# Minibinder variants against a bacterial DNA-binding transcriptional regulator

A lone tyrosine stood out among the arginines and small residues of the binding site on the target, a bacterial DNA-binding transcriptional regulator. All structures and binding changes described here were computed rather than measured.

Target sequence: MKTRPDPRQKDPQADLECLARAFAGLTEPEQVTAFLRDLCTPAELEALADRWKVVPLLQQGVPYREIHELTGVSVTTTGRVARSLEHGHRGYAAAIAVTTATPESE

Starting 85-residue minibinder: SEEEEIESFFADLFLKGSDALEEGPSAKAIRQIKKESKELVAIRAKLVSPGLRALFSELEIDLMFVINQQIRRAQEQEAARALNQ

In silico complex, binder last:
């Protein structure tokens, strides 16, 4: 029986929740942007931004070939986002609600 | 890389399936999609790397979701068009 977490015994869910609390504490877009730039490589940032970029096009029903032509985002990435919009953890739904229903920061 | 080749293979399947379904969810188009789905199982079975098999399986799940969603939408559009005539 251990009294402290072993650093080599990963708990990915707890690690993710810890990171999520840091994001949730940032109230300004500039703070979130800065944190993302510190947290991610340029490639990781691009991948995250690409996933978000295709969301409104998917909601509008734009065909997959056209989404690829408009954005340059791979169709496999777009397909993953499409599945997550319907069957995911509702994270996209929450972010969409915030960005479309509340035009100013609170 | 092998990951890039798998990704490109699935990208082609996504576009092929999407293009075929823009003409409507015909029995022929659905049969072709089912045939290609069986070929995916055989291709996955030949991959040696567990990491490549996992990537392939994730892309297959995404593809089948997209195809089924497009079939539903095309069927709903066809039914709506028939009612308006």
């Amino acid at each position: 029986m251990k009294t402290r977490p072993d650093p080599r015994q990963k708990d990915p869910q707890a690690d993710l929740e810890c990171l999520a609390r840091a994001f949730a504490g940032l109230t300004e877009p500039e703070q979130v942007t800065a944190f993302l730039r510190d947290l991610c490589t340029p490639a990781e940032l691009e991948a995250l931004a690409d996933r978000w970029k295709v969301v409104p096009l998917l909601q509008q029903g734009v065909p997959y070939r056209e989404i690829h032509e408009l954005t340059g985002v791979s169709v496999t990435t777009t397909g993953r986002v499409a599945r997550s919009l319907e069957h995911g953890h509702r994270g996209y739904a929450a972010a969409i609600a915030v960005t479309t229903a509340t035009p100013e920061s609170e | 890389s092998e990951e890039e080749e798998i990704e490109s293979f699935f990208a082609d399947l996504f576009l092929k399936g999407s293009d075929a379904l823009e003409e409507g969810p015909s029995a022929k188009a659905i049969r072709q999609i089912k045939k290609e789905s069986k070929e995916l199982v055989a291709i996955r079975a030949k991959l040696v790397s567990p990491g490549l098999r996992a990537l392939f399986s994730e892309l297959e799940i995404d593809l089948m979701f997209v195809i089924n969603q497009q079939i539903r939408r095309a069927q709903e559009q066809e039914a709506a068009r028939a009612l308006n005539q």

On binder helix 1, Phe14 and Leu15 lay against target Val75, and Asp19 paired with target Arg65. On helix 3, Asp62 formed salt bridges with target Arg80 and Arg83, Phe65 covered target Ala82, Arg83, Glu86 and His87, and Val66 met the target's tyrosine, Tyr64. Each candidate was made from the reference, the best design so far, and compared with it.

## L15Q/F65T

Following L15Q/F65T, the target was predicted to be bound far worse than by the starting reference. No reliable pose emerged. Binder Leu15 had rested on target Arg65 and Val75, and Phe65 on the patch around target Arg83, so the polar replacements probably sacrificed hydrophobic packing.

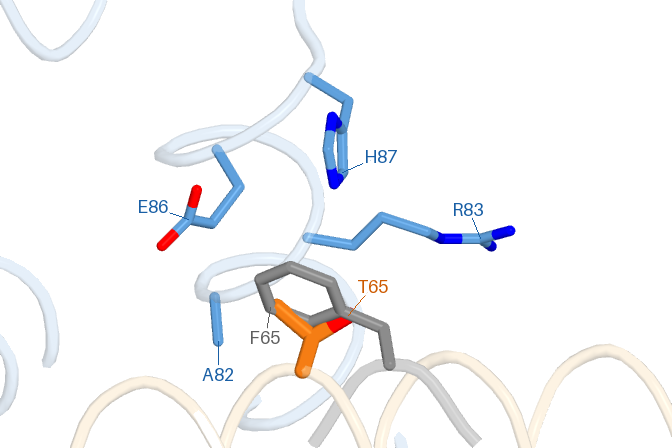
F65T beside target Ala82, Arg83, Glu86 and His87, with the old side chain gray, the new one orange and target residues blue. The close-ups each come from a single predicted structure, whose polar contacts are dashed; the text counts only contacts that most of the models share.

## F14M

Relative to the reference, F14M made the predicted interaction far stronger. Binder Met14 kept target Val75 and Thr76 but left Gly79, while binder Ala11 reached target Val75 and Leu15 reached target Tyr64. Flexible methionine may have let helix 1 settle more snugly than the rigid ring allowed. This candidate became the reference.

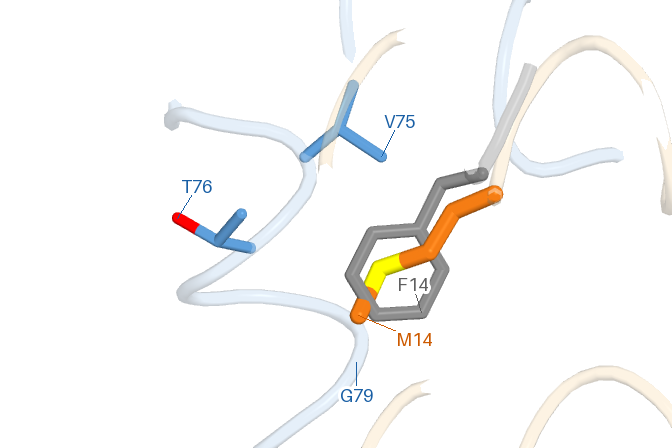
F14M beside target Val75, Thr76 and Gly79.

## A11F/L15M

The A11F/L15M variant was expected to bind far more weakly than the reference. It could not be placed with confidence. Binder Ala11 and Leu15 had shared target Val75, where a phenyl ring may not have fitted, although the leucine mutation could also have been responsible.

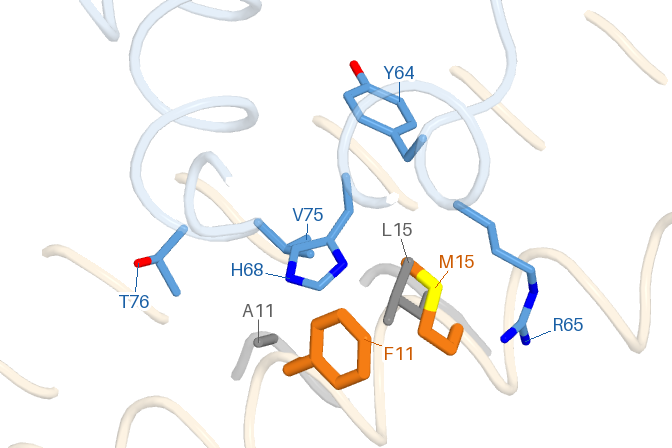
A11F/L15M beside target Tyr64, Arg65, His68, Val75 and Thr76.

## F65M

F65M yielded a far looser binder in the model. Binder Met65 retained target Arg83 and His87 but lost Ala82 and Glu86. Other contacts shifted too, and binder Glu58 lost its salt bridge to target Arg80. A slender chain apparently could not replace the broad aromatic face.

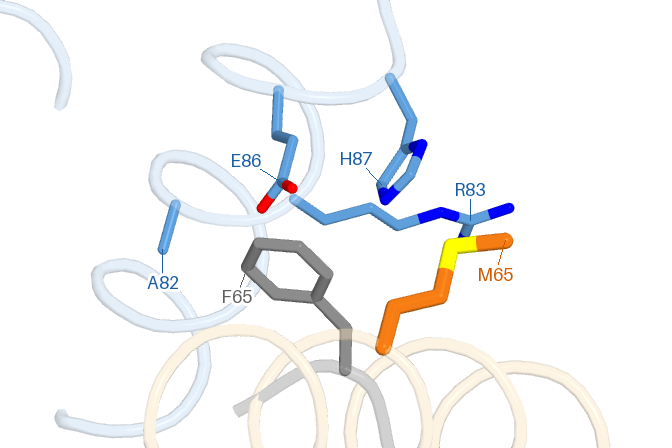
F65M beside target Ala82, Arg83, Glu86 and His87.

## A11Y/M14T

The A11Y/M14T variant's computed affinity sank far below that of the reference. Its pose was uncertain. Tyrosine may have crowded target Val75, while the short, polar threonine may have failed to reproduce methionine's packing on target Val75 and Thr76.

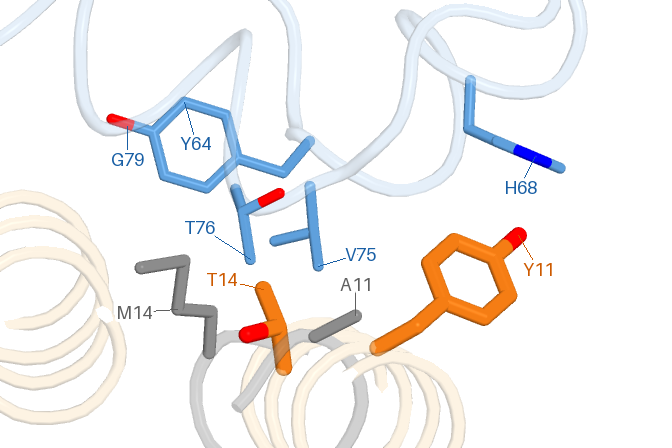
A11Y/M14T beside target Tyr64, His68, Val75, Thr76 and Gly79.

## R72S/R73I

After R72S/R73I, the target was predicted to be bound worse than by the reference. Binder Arg72 had formed a salt bridge with target Glu86, and Arg73 had leaned on target loop residue Gly61. Neither replacement held a lasting contact, suggesting that reach or positive charge was useful here.

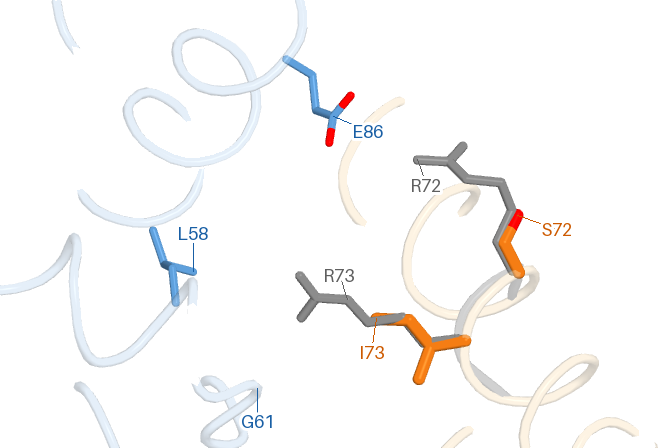
R72S/R73I beside target Leu58, Gly61 and Glu86.

## E7G

Compared with the reference, E7G made the modelled interaction far weaker. Binder position 7 only grazed target Thr76 before and after, which explained little. Binder Ser18 and Gln70, however, lost their packing against target Tyr64. Glycine may have loosened helix 1 and shifted the fit.

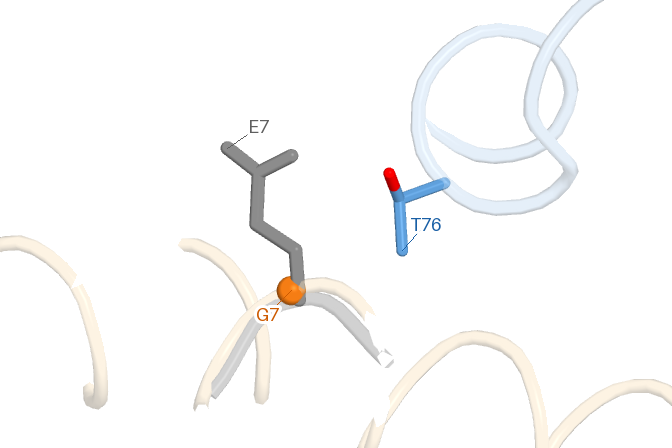
E7G beside target Thr76.

## E58D/D62A

The E58D/D62A variant was expected to show weaker binding than the reference. Binder Asp58 preserved the salt bridge to target Arg80, but Ala62 gave up aspartate's bridges to target Arg80 and Arg83. That lost charge was the likely cost, despite a new pairing of binder Glu7 with target Arg80. Binder Ala11 also left target Val75.

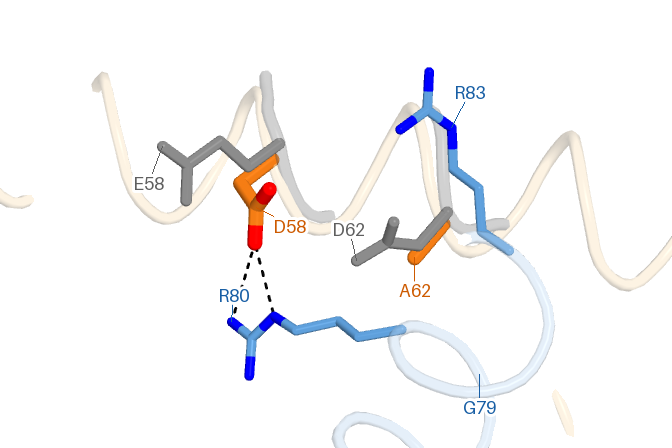
E58D/D62A beside target Gly79, Arg80 and Arg83.

## F65Q

F65Q, applied to the reference, yielded a far looser predicted binder. No dependable pose was found. Polar glutamine presumably made a poor substitute for a ring lying across target Ala82, His87 and the aliphatic parts of Arg83 and Glu86.

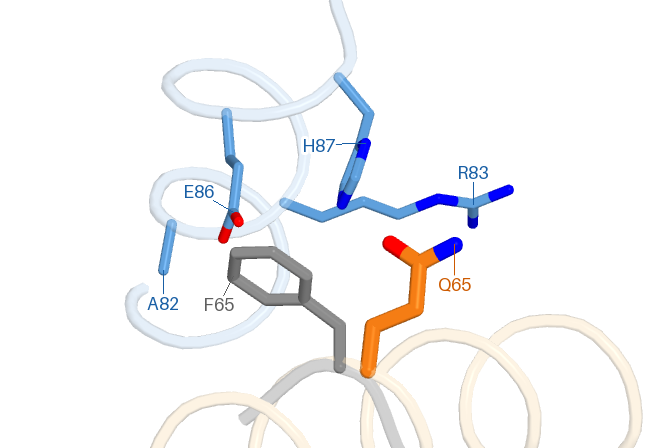
F65Q beside target Ala82, Arg83, Glu86 and His87.

## I43E/L55A

The I43E/L55A variant's predicted affinity rose above that of the reference. Neither binder position, on helices 2 and 3 respectively, touched the target consistently before or after. Elsewhere, contacts were lost, including the bridge from binder Glu58 to target Arg80, so the interface did not explain the gain. Both mutations joined F14M in the reference.

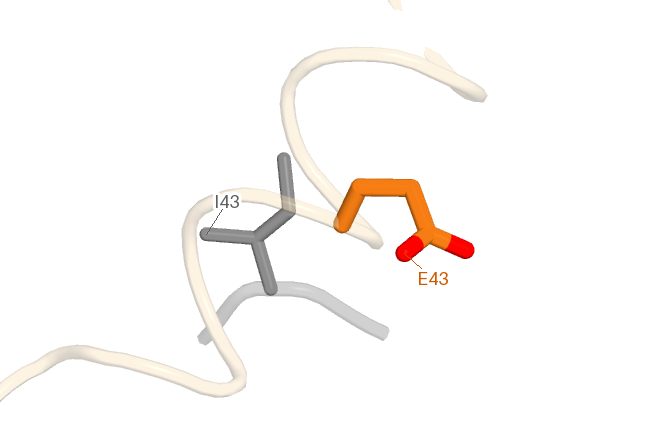
I43E, with the old binder laid onto the new pose and no target residue near enough to draw.

## V66R

Following V66R, the target was expected to be bound far worse than by the reference. The complex could not be modelled reliably. Binder Val66 had nestled against target Tyr64 and Gly79, where a long cation probably met crowding, or repulsion from the site's arginines.

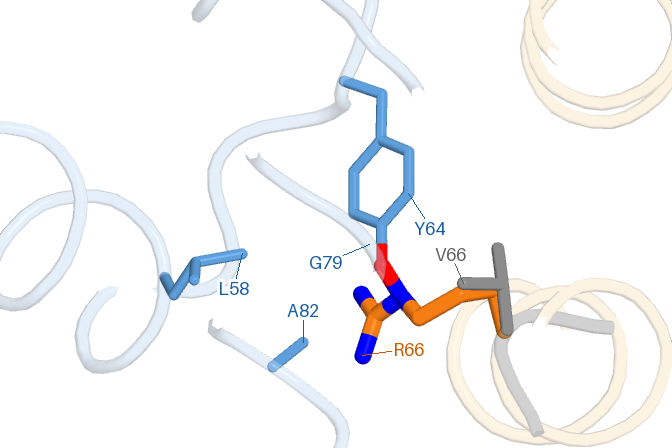
V66R beside target Leu58, Tyr64, Gly79 and Ala82.

## D62N/V66W

Relative to the reference, D62N/V66W made the computed interaction far weaker. Binder Asn62 touched target Gly79 but lacked the salt bridges to Arg80 and Arg83. Binder Trp66 kept only target Tyr64, which binder Leu15 left and Met14 reached. Lost charge, added bulk or both could have been responsible.

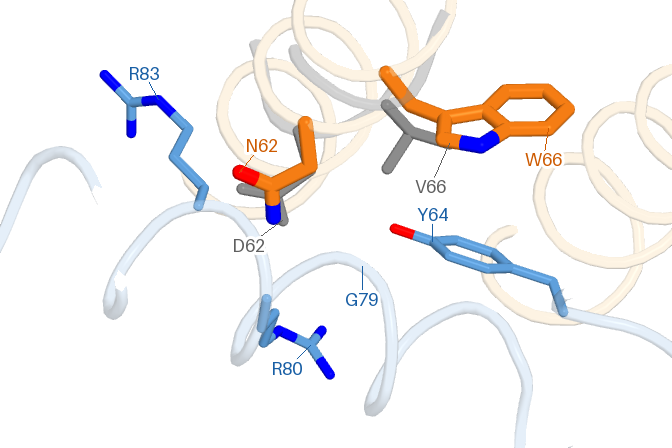
D62N/V66W beside target Tyr64, Gly79, Arg80 and Arg83.

## E7R/I61L

The E7R/I61L variant was predicted to show stronger binding than the reference. Binder Glu7 had hydrogen-bonded to target Thr76 in that reference, whereas Arg7 merely brushed it. Leu61 packed against target Arg83 as isoleucine had. Elsewhere, binder Met14 reached target Gly79, and Ser18 packed against target Tyr64 and hydrogen-bonded to its backbone, while binder Val66 and Gln70 lost some packing.

Both new residues favor helices and may have adjusted how the binder sat, but their contributions could not be separated. Both were carried into the reference.

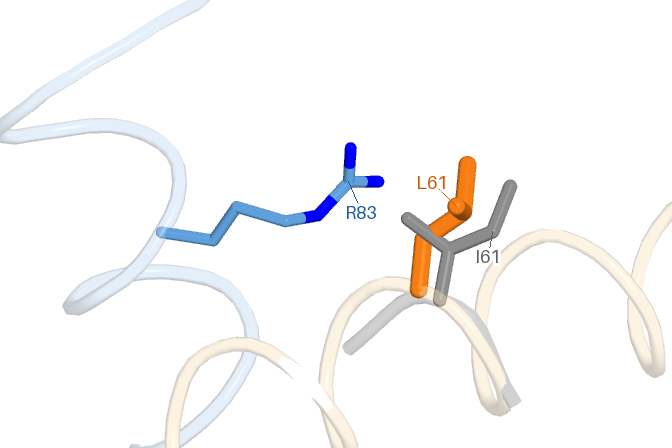
I61L beside target Arg83.

## A11M/F65L

A11M/F65L yielded a far looser binder in the prediction. No trustworthy pose resulted. Methionine may have been too large beside target Val75, and leucine too small to span the patch from target Ala82 to His87.

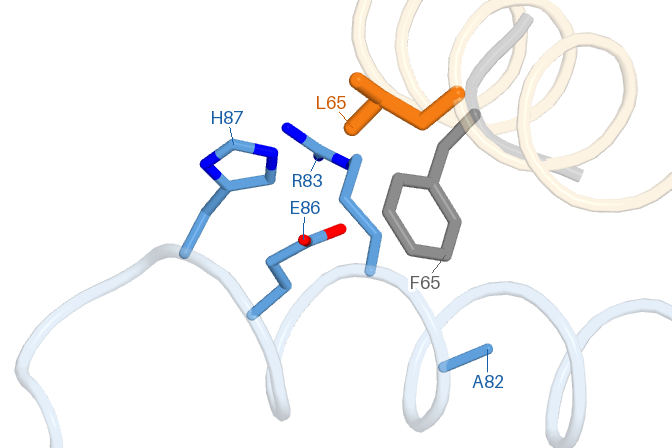
F65L beside target Ala82, Arg83, Glu86 and His87, with the variant laid onto the earlier design's pose.

## L61A/D62T

The L61A/D62T variant's modelled affinity fell below that of the reference. Binder Ala61 scarcely reached target Arg83, and Thr62 kept only target Gly79, losing the salt bridges to Arg80 and Arg83. Binder Glu58 picked up target Arg80, apparently without making up for the lost packing and charge.

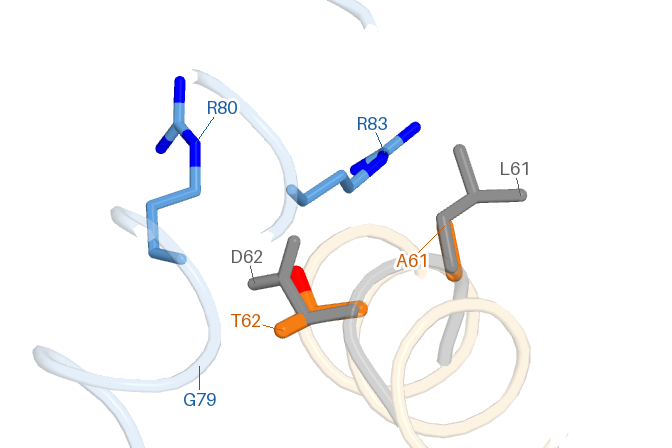
L61A/D62T beside target Gly79, Arg80 and Arg83.

## A11M/F65K

With A11M/F65K, the target was predicted to be bound far worse than by the reference. The binder's placement was unresolved. Lysine would have replaced aromatic packing with a positive charge near target Arg83, and methionine may again have crowded target Val75.

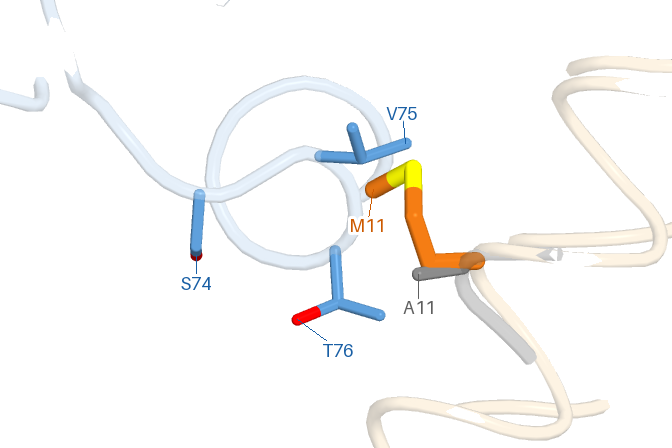
A11M beside target Ser74, Val75 and Thr76, with the variant laid onto the earlier design's pose.

## S18D/L61Y

Against the reference, S18D/L61Y weakened the predicted interaction. Binder Asp18 kept serine's packing and backbone hydrogen bond with target Tyr64 and added target Pro63, while Tyr61 still lay on target Arg83. The cost may have been indirect, since binder Gln69 lost its hydrogen bond to target Tyr64 and binder Val66 replaced Asp62 against target Gly79.

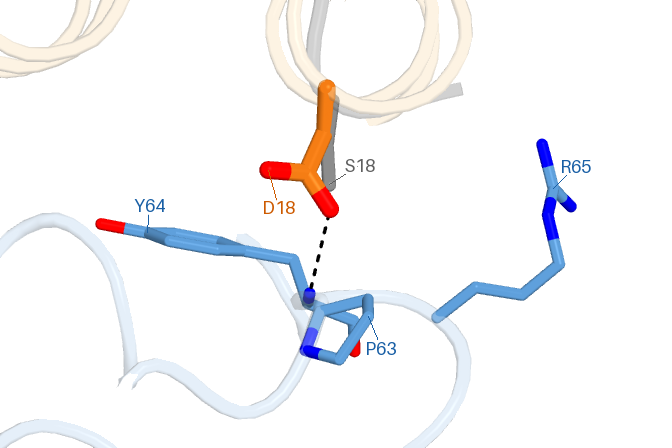
S18D beside target Pro63, Tyr64 and Arg65.

## S18D/L61T

The S18D/L61T variant was expected to bind more weakly than the reference. Binder Asp18 held target Tyr64 and Thr61 held target Arg83, yet the same shifts at binder Asp62, Val66 and Gln69 recurred. This pointed to the shared S18D, perhaps through the cost of partly burying a charge, although it was never tested alone.

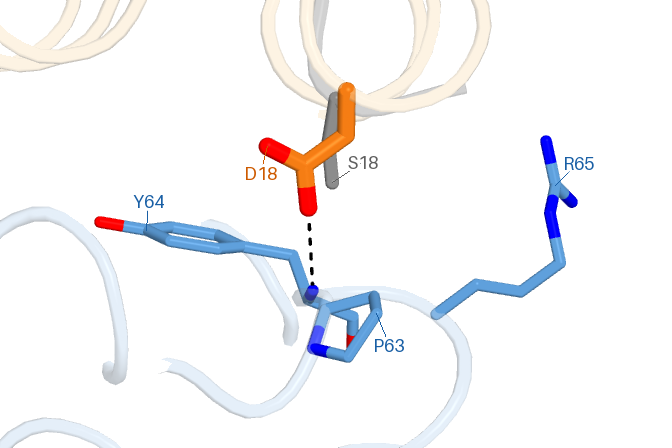
S18D beside target Pro63, Tyr64 and Arg65.

## E7R/F14M/I43E/L55A/I61L

The best design overall carried E7R/F14M/I43E/L55A/I61L. It was predicted to bind far better than the start, with a confidently modelled interface.

Final sequence: SEEEEIRSFFADLMLKGSDALEEGPSAKAIRQIKKESKELVAERAKLVSPGLRAAFSELELDLMFVINQQIRRAQEQEAARALNQ

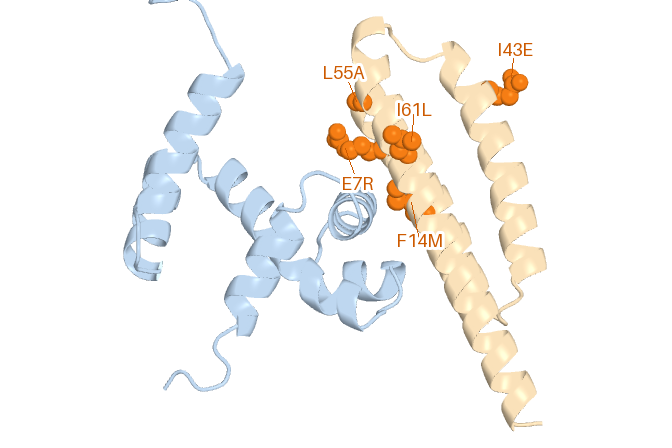
The final complex, with the target pale blue, the binder pale orange and side chains that differ from the start as orange spheres.

On binder helix 1, the predictions favored flexible, hydrophobic Met14 against target Val75, Thr76 and Gly79, flanked by small Ala11 and aliphatic Leu15. Neutral Ser18 met the backbone of target Tyr64. On helix 3, they favored aromatic Phe65 across target Ala82, Arg83, Glu86 and His87, acidic Asp62 at target Arg80 and Arg83, and compact Val66 against target Tyr64. Leu61 on target Arg83 and cationic Arg72 at target Glu86 completed that face.

The clearest things to avoid, judged from single mutations, were losing the ring at binder position 65, arginine at 66 and glycine at 7. With less certainty, because the mutations came in pairs, the predictions also disfavored bulk at 11, an acid at 18, a neutral residue at 62 and removal of the arginines at 72 and 73.